Antibody Fv design against a DUF3310 domain-containing protein

Target, a DUF3310 domain-containing protein from Hyphomicrobiales (possibly one domain of it): MTHRHIDPKGWTLAKIDDVIGYGGLPAWLELRDAVRSDPNLLPKIRRIASHGTKHGEDIDAYRFWLNIADHLEGEHKAKAAPVGE

Starting Fv: VH: EVQLVESGGGVVQPGGSLRLSCAASGFTFSDHYMHWVRQAPGKGLEWVSVIRDYIGRTYYADSVKGRFSISRDDSKNSLYLQMNSLRTEDTALYYCAKSEEIDDDDSGGFYFVLDVWGQGTTVTVSS VL: QSVLTQPPSASGTPGQRVTISCSGSSSKIGDDYVNWYQQLPGTAPKLLIYSNNKRPSGVPDRFSGSKSGTSASLAISGLQSEDEADYYCAADNYNFKWVFGGGTKLTVL

Modelled complex:
């Protein structure tokens, strides 16, 4: 499977689903980095991953990305929190 | 102006092959999923196939799986349908259709619509 | 056979309100968005309603859609002769596979 660079402003729901359900590790890391730069992608990822656990061909990939989304949300909140969080 | 123009239809015997083309213009072709939808004479719409824009994964209706192959060439803004092992029930008008992603903030949902269709190309499978 | 069920025909006279139903399982209609396509005689289908009840630009406000439970409905108020067409409901697909209803032929008497 050939990995393609995706313009950060071009993270459509379809492209995210392609990455999660059918992408390899390089595509997964690109999406992770995109979320670190723009946490507003997290709601899209959660919707796609939740949908994919019901309807996807690789259910484990979608379940894993629900956990990744939780992890990335925690990272973001820790960076924004006052000292001691 | 978004336009989709299908070509390559014709008359073929059962067991034969045809290759349909769809020329796209007026939008960034590589950003969109592309579909084939067919309509047998006097019948309703039947979705045939989709090809994705990022990874290029393909999906097919059960009625054509294993016989039809969808492909795209983003450098030529072109969509293709290779039809093999044709049957009389494949006789139809074949439409090319463009997907549009809908991000519905009100419901929090997302989905796709087929917002632009071509005029179709006719495939007739008969002896 | 279609997973989404529509009546094969509907009719009305000019000025009337007509509704066209679309029914499916709770997993198809209840979980998914319904959209409607209009196909005028001899032409390609055109998107008429999206997101259950929204109109694309250029579609008159006399066309409206609704969804309740496992059923969706297209309503046409102020029926006009140019509304004579085939109407298809469609649900969002799993893995982007599309499902169309069987279609309803609307006759304006």
């Amino acid at each position: 499977m050939t990995h393609r660079h995706i313009d950060p402003k071009g993270w459509t729901l379809a492209k995210i689903d392609d990455v999660i359900g059918y992408g390899g590790l390089p595509a997964w890391l690109e999406l992770r980095d995109a979320v670190r730069s723009d946490p507003n992608l997290l709601p899209k990822i959660r919707r796609i991953a939740s949908h994919g656990t019901k309807h996807g061909e690789d259910i484990d990939a979608y379940r894993f990305w629900l956990n990744i989304a939780d992890h990335l949300e925690g990272e973001h909140k820790a960076k924004a929190a006052p000292v001691g969080e | 102006e978004v336009q989709l123009v299908e070509s390559g239809g014709g008359v073929v015997q059962p067991g034969g092959s045809l290759r349909l083309s769809c020329a796209a213009s007026g939008f960034t072709f590589s950003d969109h999923y592309m579909h084939w939808v067919r309509q047998a004479p006097g019948k309703g719409l039947e979705w045939v196939s989709v090809i994705r824009d990022y990874i290029g994964r393909t999906y097919y209706a059960d009625s054509v799986k294993g016989r039809f192959s969808i492909s795209r060439d983003d450098s030529k803004n072109s969509l293709y349908l290779q039809m093999n092992s044709l049957r009389t029930e494949d006789t139809a008008l074949y439409y090319c259709a463009k997907s549009e992603e809908i991000d519905d903030d009100d419901s929090g949902g997302f989905y796709f619509v087929l917002d632009v269709w071509g005029q179709g190309t006719t495939v007739t499978v008969s002896s | 056979q279609s997973v989404l069920t529509q009546p094969p025909s509907a009719s009305g006279t000019p000025g009337q309100r007509v509704t066209i139903s679309c029914s499916g399982s709770s997993s198809k209609i209840g979980d998914d968005y319904v959209n409607w396509y209009q196909q005028l005689p001899g032409t390609a289908p055109k998107l008429l309603i999206y997101s259950n009840n929204k109109r694309p630009s250029g579609v008159p406000d006399r066309f409206s859609g609704s969804k309740s439970g496992t059923s969706a409905s297209l309503a046409i108020s102020g029926l006009q002769s140019e509304d004579e067409a085939d109407y298809y409901c469609a649900a969002d697909n799993y893995n982007f596979k599309w499902v169309f209803g069987g279609g309803t032929k609307l006759t304006v008497l």

The site spans the target's loop residues D7 to T12, helical residues from L13 to E30, and a further stretch from R47 to G56. Binder residues carry H: or L: for the heavy or light chain, numbered sequentially along each, and target residues have no prefix. All structures and effects here are model predictions, untested by experiment. Each trial is compared with the reference, the best design so far, which at first is the starting Fv.

Trial 1. H:R52N + H:I55S + H:F112D is disfavored by the calculation. The replacements remove a charge and a hydrophobic side chain from CDR-H2 and swap a CDR-H3 ring for an acid. Neither the start nor the variant docks reliably, so contacts cannot explain the result.

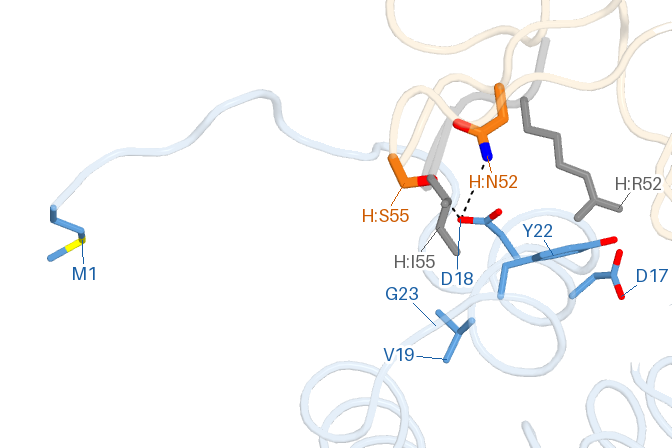
H:R52N and H:I55S near D18, V19 and Y22, with old side chains gray, new ones orange and target residues blue. Each close-up shows one of several predicted models, with close polar atoms joined by dashes; the discussion ignores those that don't recur across predictions.

Trial 2. H:Y54K + H:Y59R is expected to be a weaker binder. Two CDR-H2 aromatics become flexible cations, again with no dependable pose to interpret. The start remains the reference.

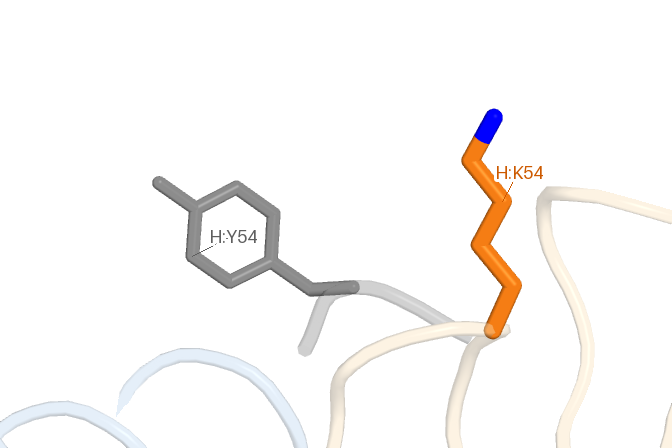
H:Y54K, with the old binder laid onto the new pose and no target residue close enough to draw.

Trial 3. H:R57I + H:D103P is favored by the calculation and becomes the reference. A well-defined pose appears, with H:I57 in CDR-H2 against Y22 and H:P103 in CDR-H3 against L13. Proline offers a nonpolar surface suited to leucine and may stiffen the long loop, though the two replacements cannot be credited separately.

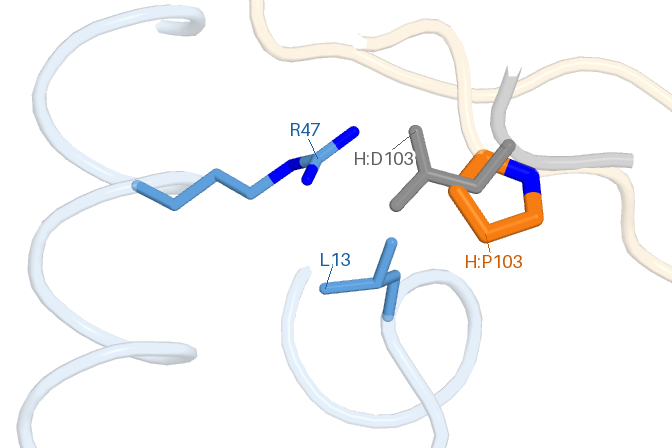
H:D103P near L13 and R47, with the old binder laid onto the new pose.

Trial 4. H:P103D + H:F110N is expected to be a much weaker binder. In the reference, H:P103 touches L13, while H:F110, also in CDR-H3, lies against L13, A14, D17 and I48. The pose becomes uncertain, plausibly because two small polar residues cover this largely hydrophobic patch poorly.

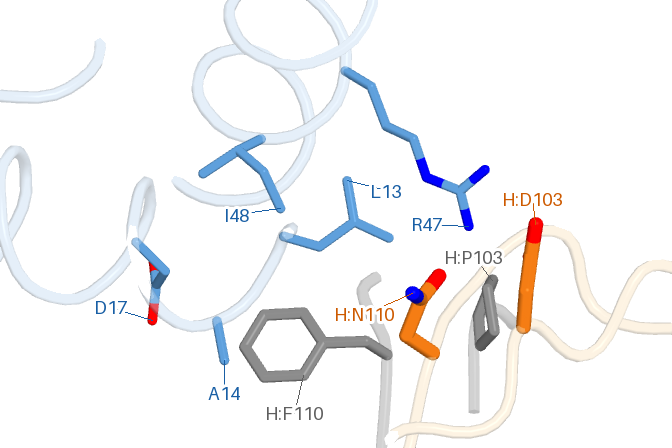
H:P103D and H:F110N laid onto the earlier pose, near L13, A14, D17, R47 and I48.

Trial 5. The calculation strongly disfavors H:E101K + H:D104L. In CDR-H3, H:E101 hydrogen-bonds to the backbone of L13 and A14, and the backbone of H:D104 bonds to R47. Lysine cannot accept hydrogen bonds as glutamate does, and leucine removes an acid near an arginine. Either may explain why the variant has no reliable pose.

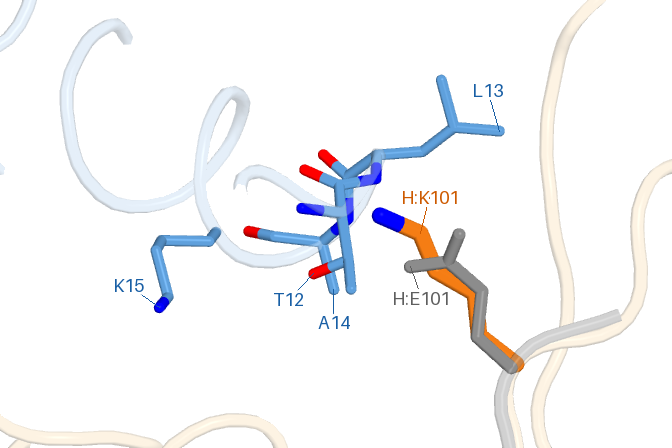
H:E101K laid onto the earlier pose, near T12, L13, A14 and K15.

Trial 6. H:D31L + H:F110M is expected to bind far more weakly. Leucine cannot keep the salt bridge from H:D31 in CDR-H1 to K15, and methionine, though hydrophobic, lacks the flat ring that covers the L13 and I48 patch. Docking again becomes uncertain, and the trial 3 design stays the reference.

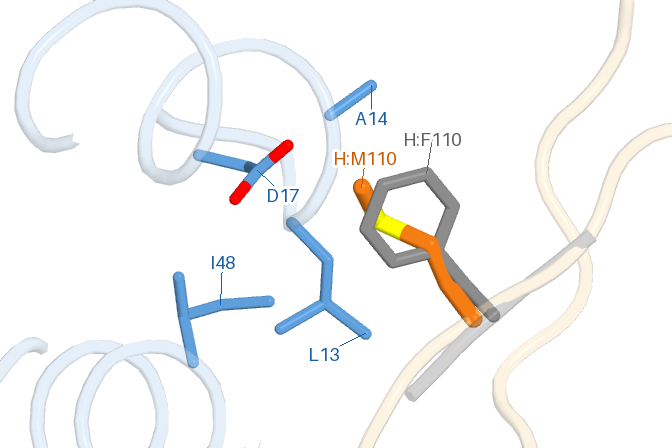
H:F110M near L13, A14, D17 and I48.

Trial 7. H:H32Y + H:Y59F is expected to be a stronger binder, and both replacements are kept. Neither old residue has a steady contact, whereas H:Y32 in CDR-H1 rests on K9 and H:F59 in CDR-H2 on Y22. H:D31 also reaches K9, H:E100 forms a salt bridge with it, and H:Y54 meets W11. H:Y33 loses its packing on D18, as does H:R52 on Y22. Fuller engagement of the K9 loop may account for the gain.

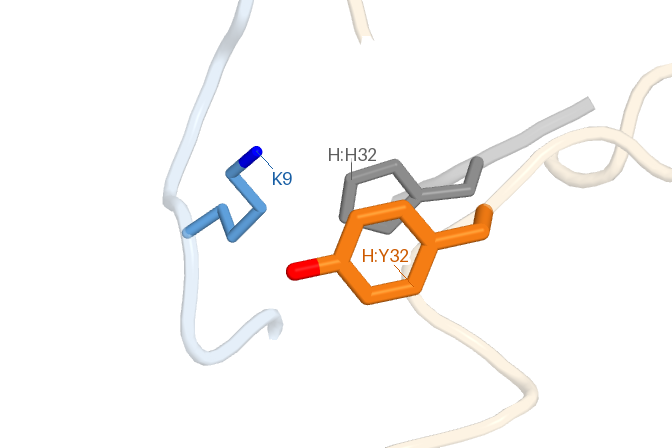
H:H32Y beside K9.

Trial 8. H:F110Q + L:Y94T is disfavored by the calculation. H:Q110 still touches L13 and A14 and gains a hydrogen bond to D17, but no longer reaches I48. In CDR-L3, threonine loses the contact that L:Y94 makes with H51, and elsewhere H:D53 comes close to the like-charged D18. The new bond apparently does not make up for these costs.

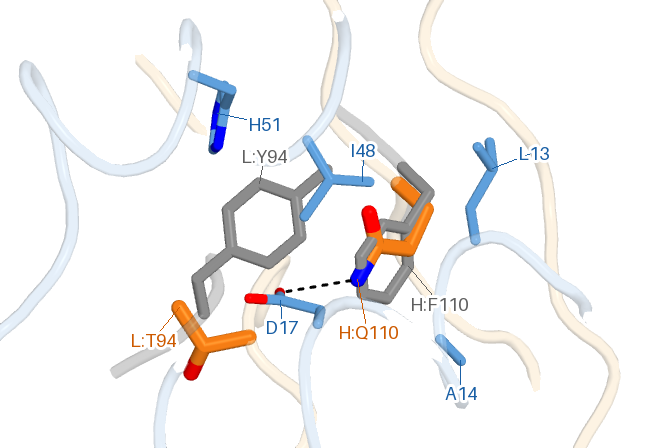
H:F110Q and L:Y94T with L13, A14, D17, I48 and H51.

Trial 9. A much weaker binder is expected from H:D53L + H:Y54V + H:D104Q. In the reference, H:D53 pairs with R4, H:Y54 lies on W11 and V19 and hydrogen-bonds to R4 and E30, and the H:D104 backbone bonds to R47. The variant finds no dependable pose. Valine lacks the tyrosine's reach, but the two lost acids could matter too.

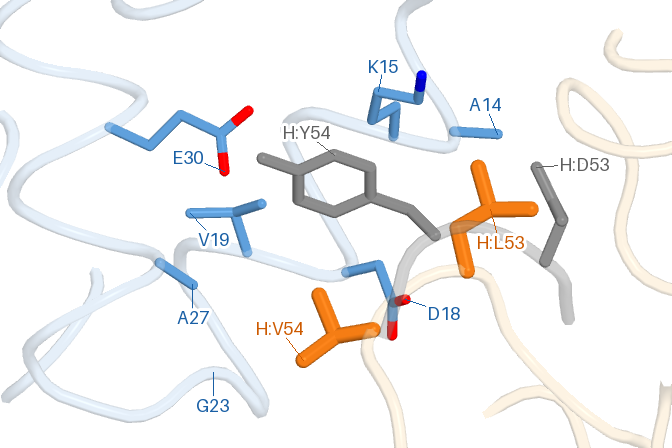
H:D53L and H:Y54V near K15, D18, V19 and E30.

Trial 10. H:E100D + H:G108T + L:F96K is strongly disfavored by the calculation. H:D100 keeps the K9 salt bridge, and L:K96 makes one with D17 where phenylalanine had no steady contact. However, the pose shifts: H:T108 touches P43 in place of the glycine's backbone bond to R47, H:D104 and H:D105 also lose R47, and H:P103 leaves L13. A branched residue may not fit the CDR-H3 shape that glycine allows.

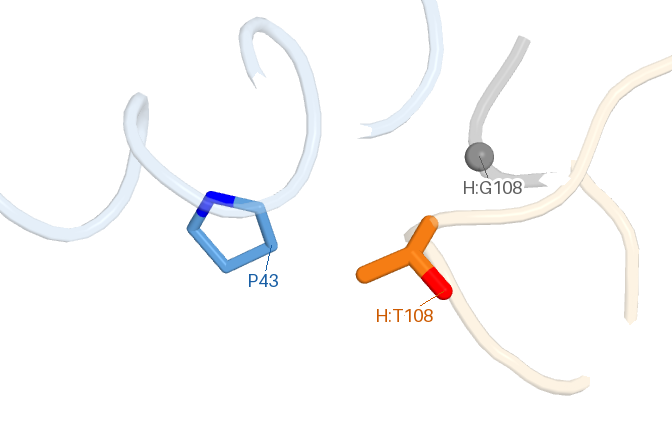
H:G108T beside P43, with the old binder laid onto the new pose.

Trial 11. H:D53A + H:F59W is expected to be a far weaker binder. Alanine cannot form the salt bridge to R4, and tryptophan puts a larger ring where H:F59 meets Y22. With the resulting pose uncertain, lost charge and crowding are both possible causes.

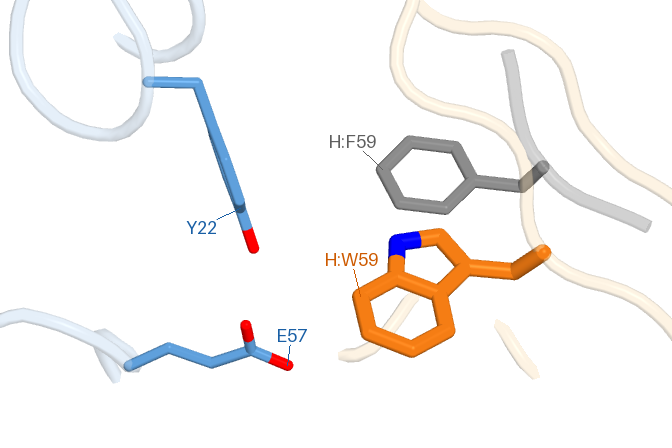
H:F59W near Y22 and E57.

Trial 12. The calculation strongly disfavors H:R52N + H:E101Y, leaving the trial 7 design as the reference. H:N52 trades a salt bridge with D18 for a neutral hydrogen bond. H:Y101 covers L13, A14, D17 and I48 and bonds to D17, but gives up the glutamate's bonds to the target backbone. The pose shifts, and H:D31 and H:Y32 lose K9. The new packing seems a poor exchange for those anchors.

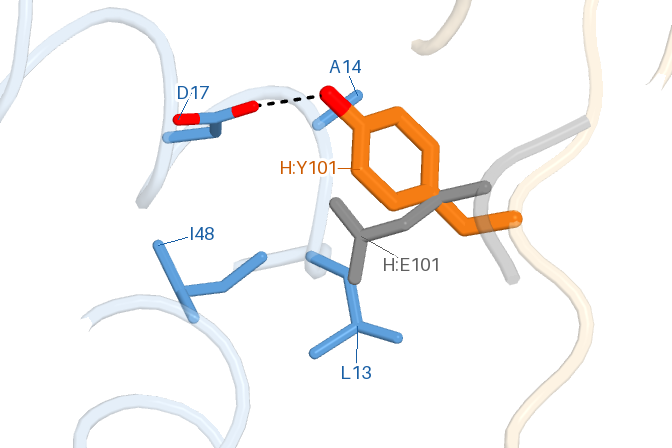
H:E101Y near L13, A14, D17 and I48, with the old binder laid onto the new pose.

Trial 13. H:D31E + H:Y33V + H:F110Y is favored by the calculation and becomes the reference. H:D31 sat against K9 and near the like-charged D7, whereas the longer H:E31 pairs with K15. H:V33 gives up the tyrosine's contacts with A14 and D18. H:Y110 keeps all the phenylalanine's packing and adds a hydrogen bond to D17, a good match for a hydrophobic patch with an acidic edge, although its share of the gain is unknown.

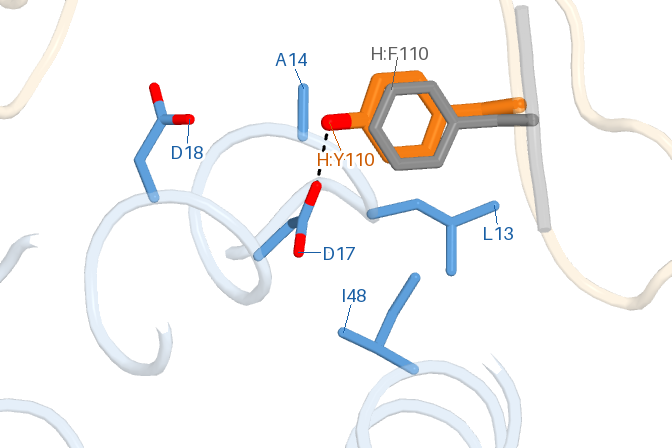
H:F110Y with L13, A14, D17, D18 and I48.

Trial 14. H:E100I + H:Y110N is expected to bind much more weakly. No reliable pose remains. H:E100 has no steady contact in this reference, which points to the loss of H:Y110's packing and D17 bond as the likelier cause, though isoleucine could also disturb the loop.

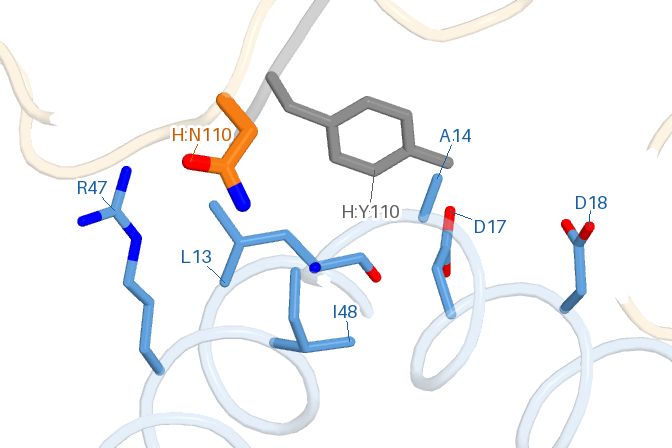
H:Y110N laid onto the earlier pose, near L13, A14, D17 and I48.

Trial 15. H:I57R + L:F96S is expected to be a stronger binder, and both replacements are kept. Isoleucine only packs against D18 and Y22. The restored arginine forms a salt bridge with D18 and both touches and hydrogen-bonds to Y22, which may outweigh the Y22 contact lost with L:F96. H:D53 also no longer sits close to D18.

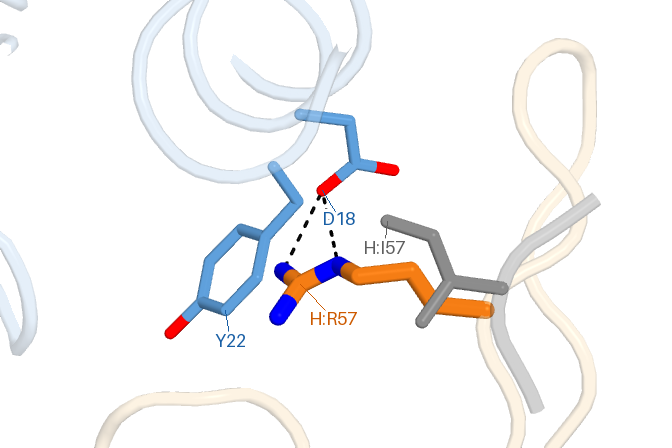
H:I57R with D18 and Y22.

The trial 15 design is the best overall, strongly favored over the start and with a confidently predicted interface. It carries H:D31E + H:H32Y + H:Y33V + H:Y59F + H:D103P + H:F110Y + L:F96S.

Final Fv: VH: EVQLVESGGGVVQPGGSLRLSCAASGFTFSEYVMHWVRQAPGKGLEWVSVIRDYIGRTFYADSVKGRFSISRDDSKNSLYLQMNSLRTEDTALYYCAKSEEIPDDDSGGYYFVLDVWGQGTTVTVSS VL: QSVLTQPPSASGTPGQRVTISCSGSSSKIGDDYVNWYQQLPGTAPKLLIYSNNKRPSGVPDRFSGSKSGTSASLAISGLQSEDEADYYCAADNYNSKWVFGGGTKLTVL

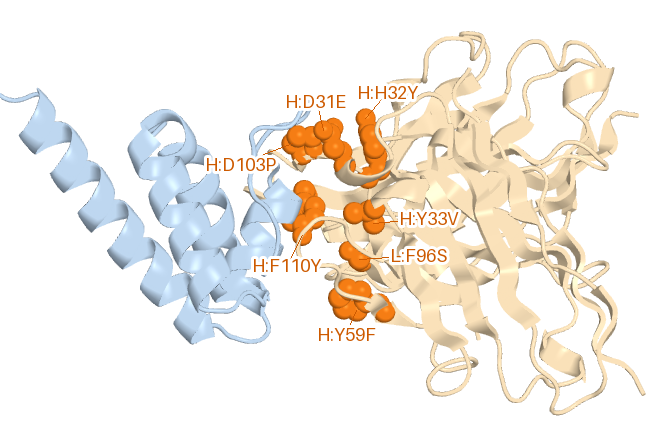
The final complex, with the target pale blue, the binder pale orange and side chains that differ from the start as orange spheres.

Every trial combines replacements, so preferences at single positions are inferences. The predictions favor a CDR-H3 that covers the L13, A14 and I48 patch, with proline at H:103 and an aromatic ring at H:110, preferably a tyrosine that also bonds to D17. H:E101 accepts hydrogen bonds from the target backbone, while H:D105 and the backbones of H:D104, H:G108 and H:G109 hold R47.

Around this core, the predictions favor arginines at H:52 and H:57 facing D18, and H:Y32 and the acidic H:E100 at K9. Aromatic or hydrophobic side chains suit the rest, with H:Y54 on W11 and V19, H:I55 on V19, and L:Y94 on H51 and H55. The changes to avoid are those seen in disfavored designs: losing the ring at H:54, H:110 or L:94, removing the acid at H:53, H:101 or H:104, and adding bulk at H:108. A new salt bridge or hydrogen bond is not expected to help if it comes at the cost of these anchors.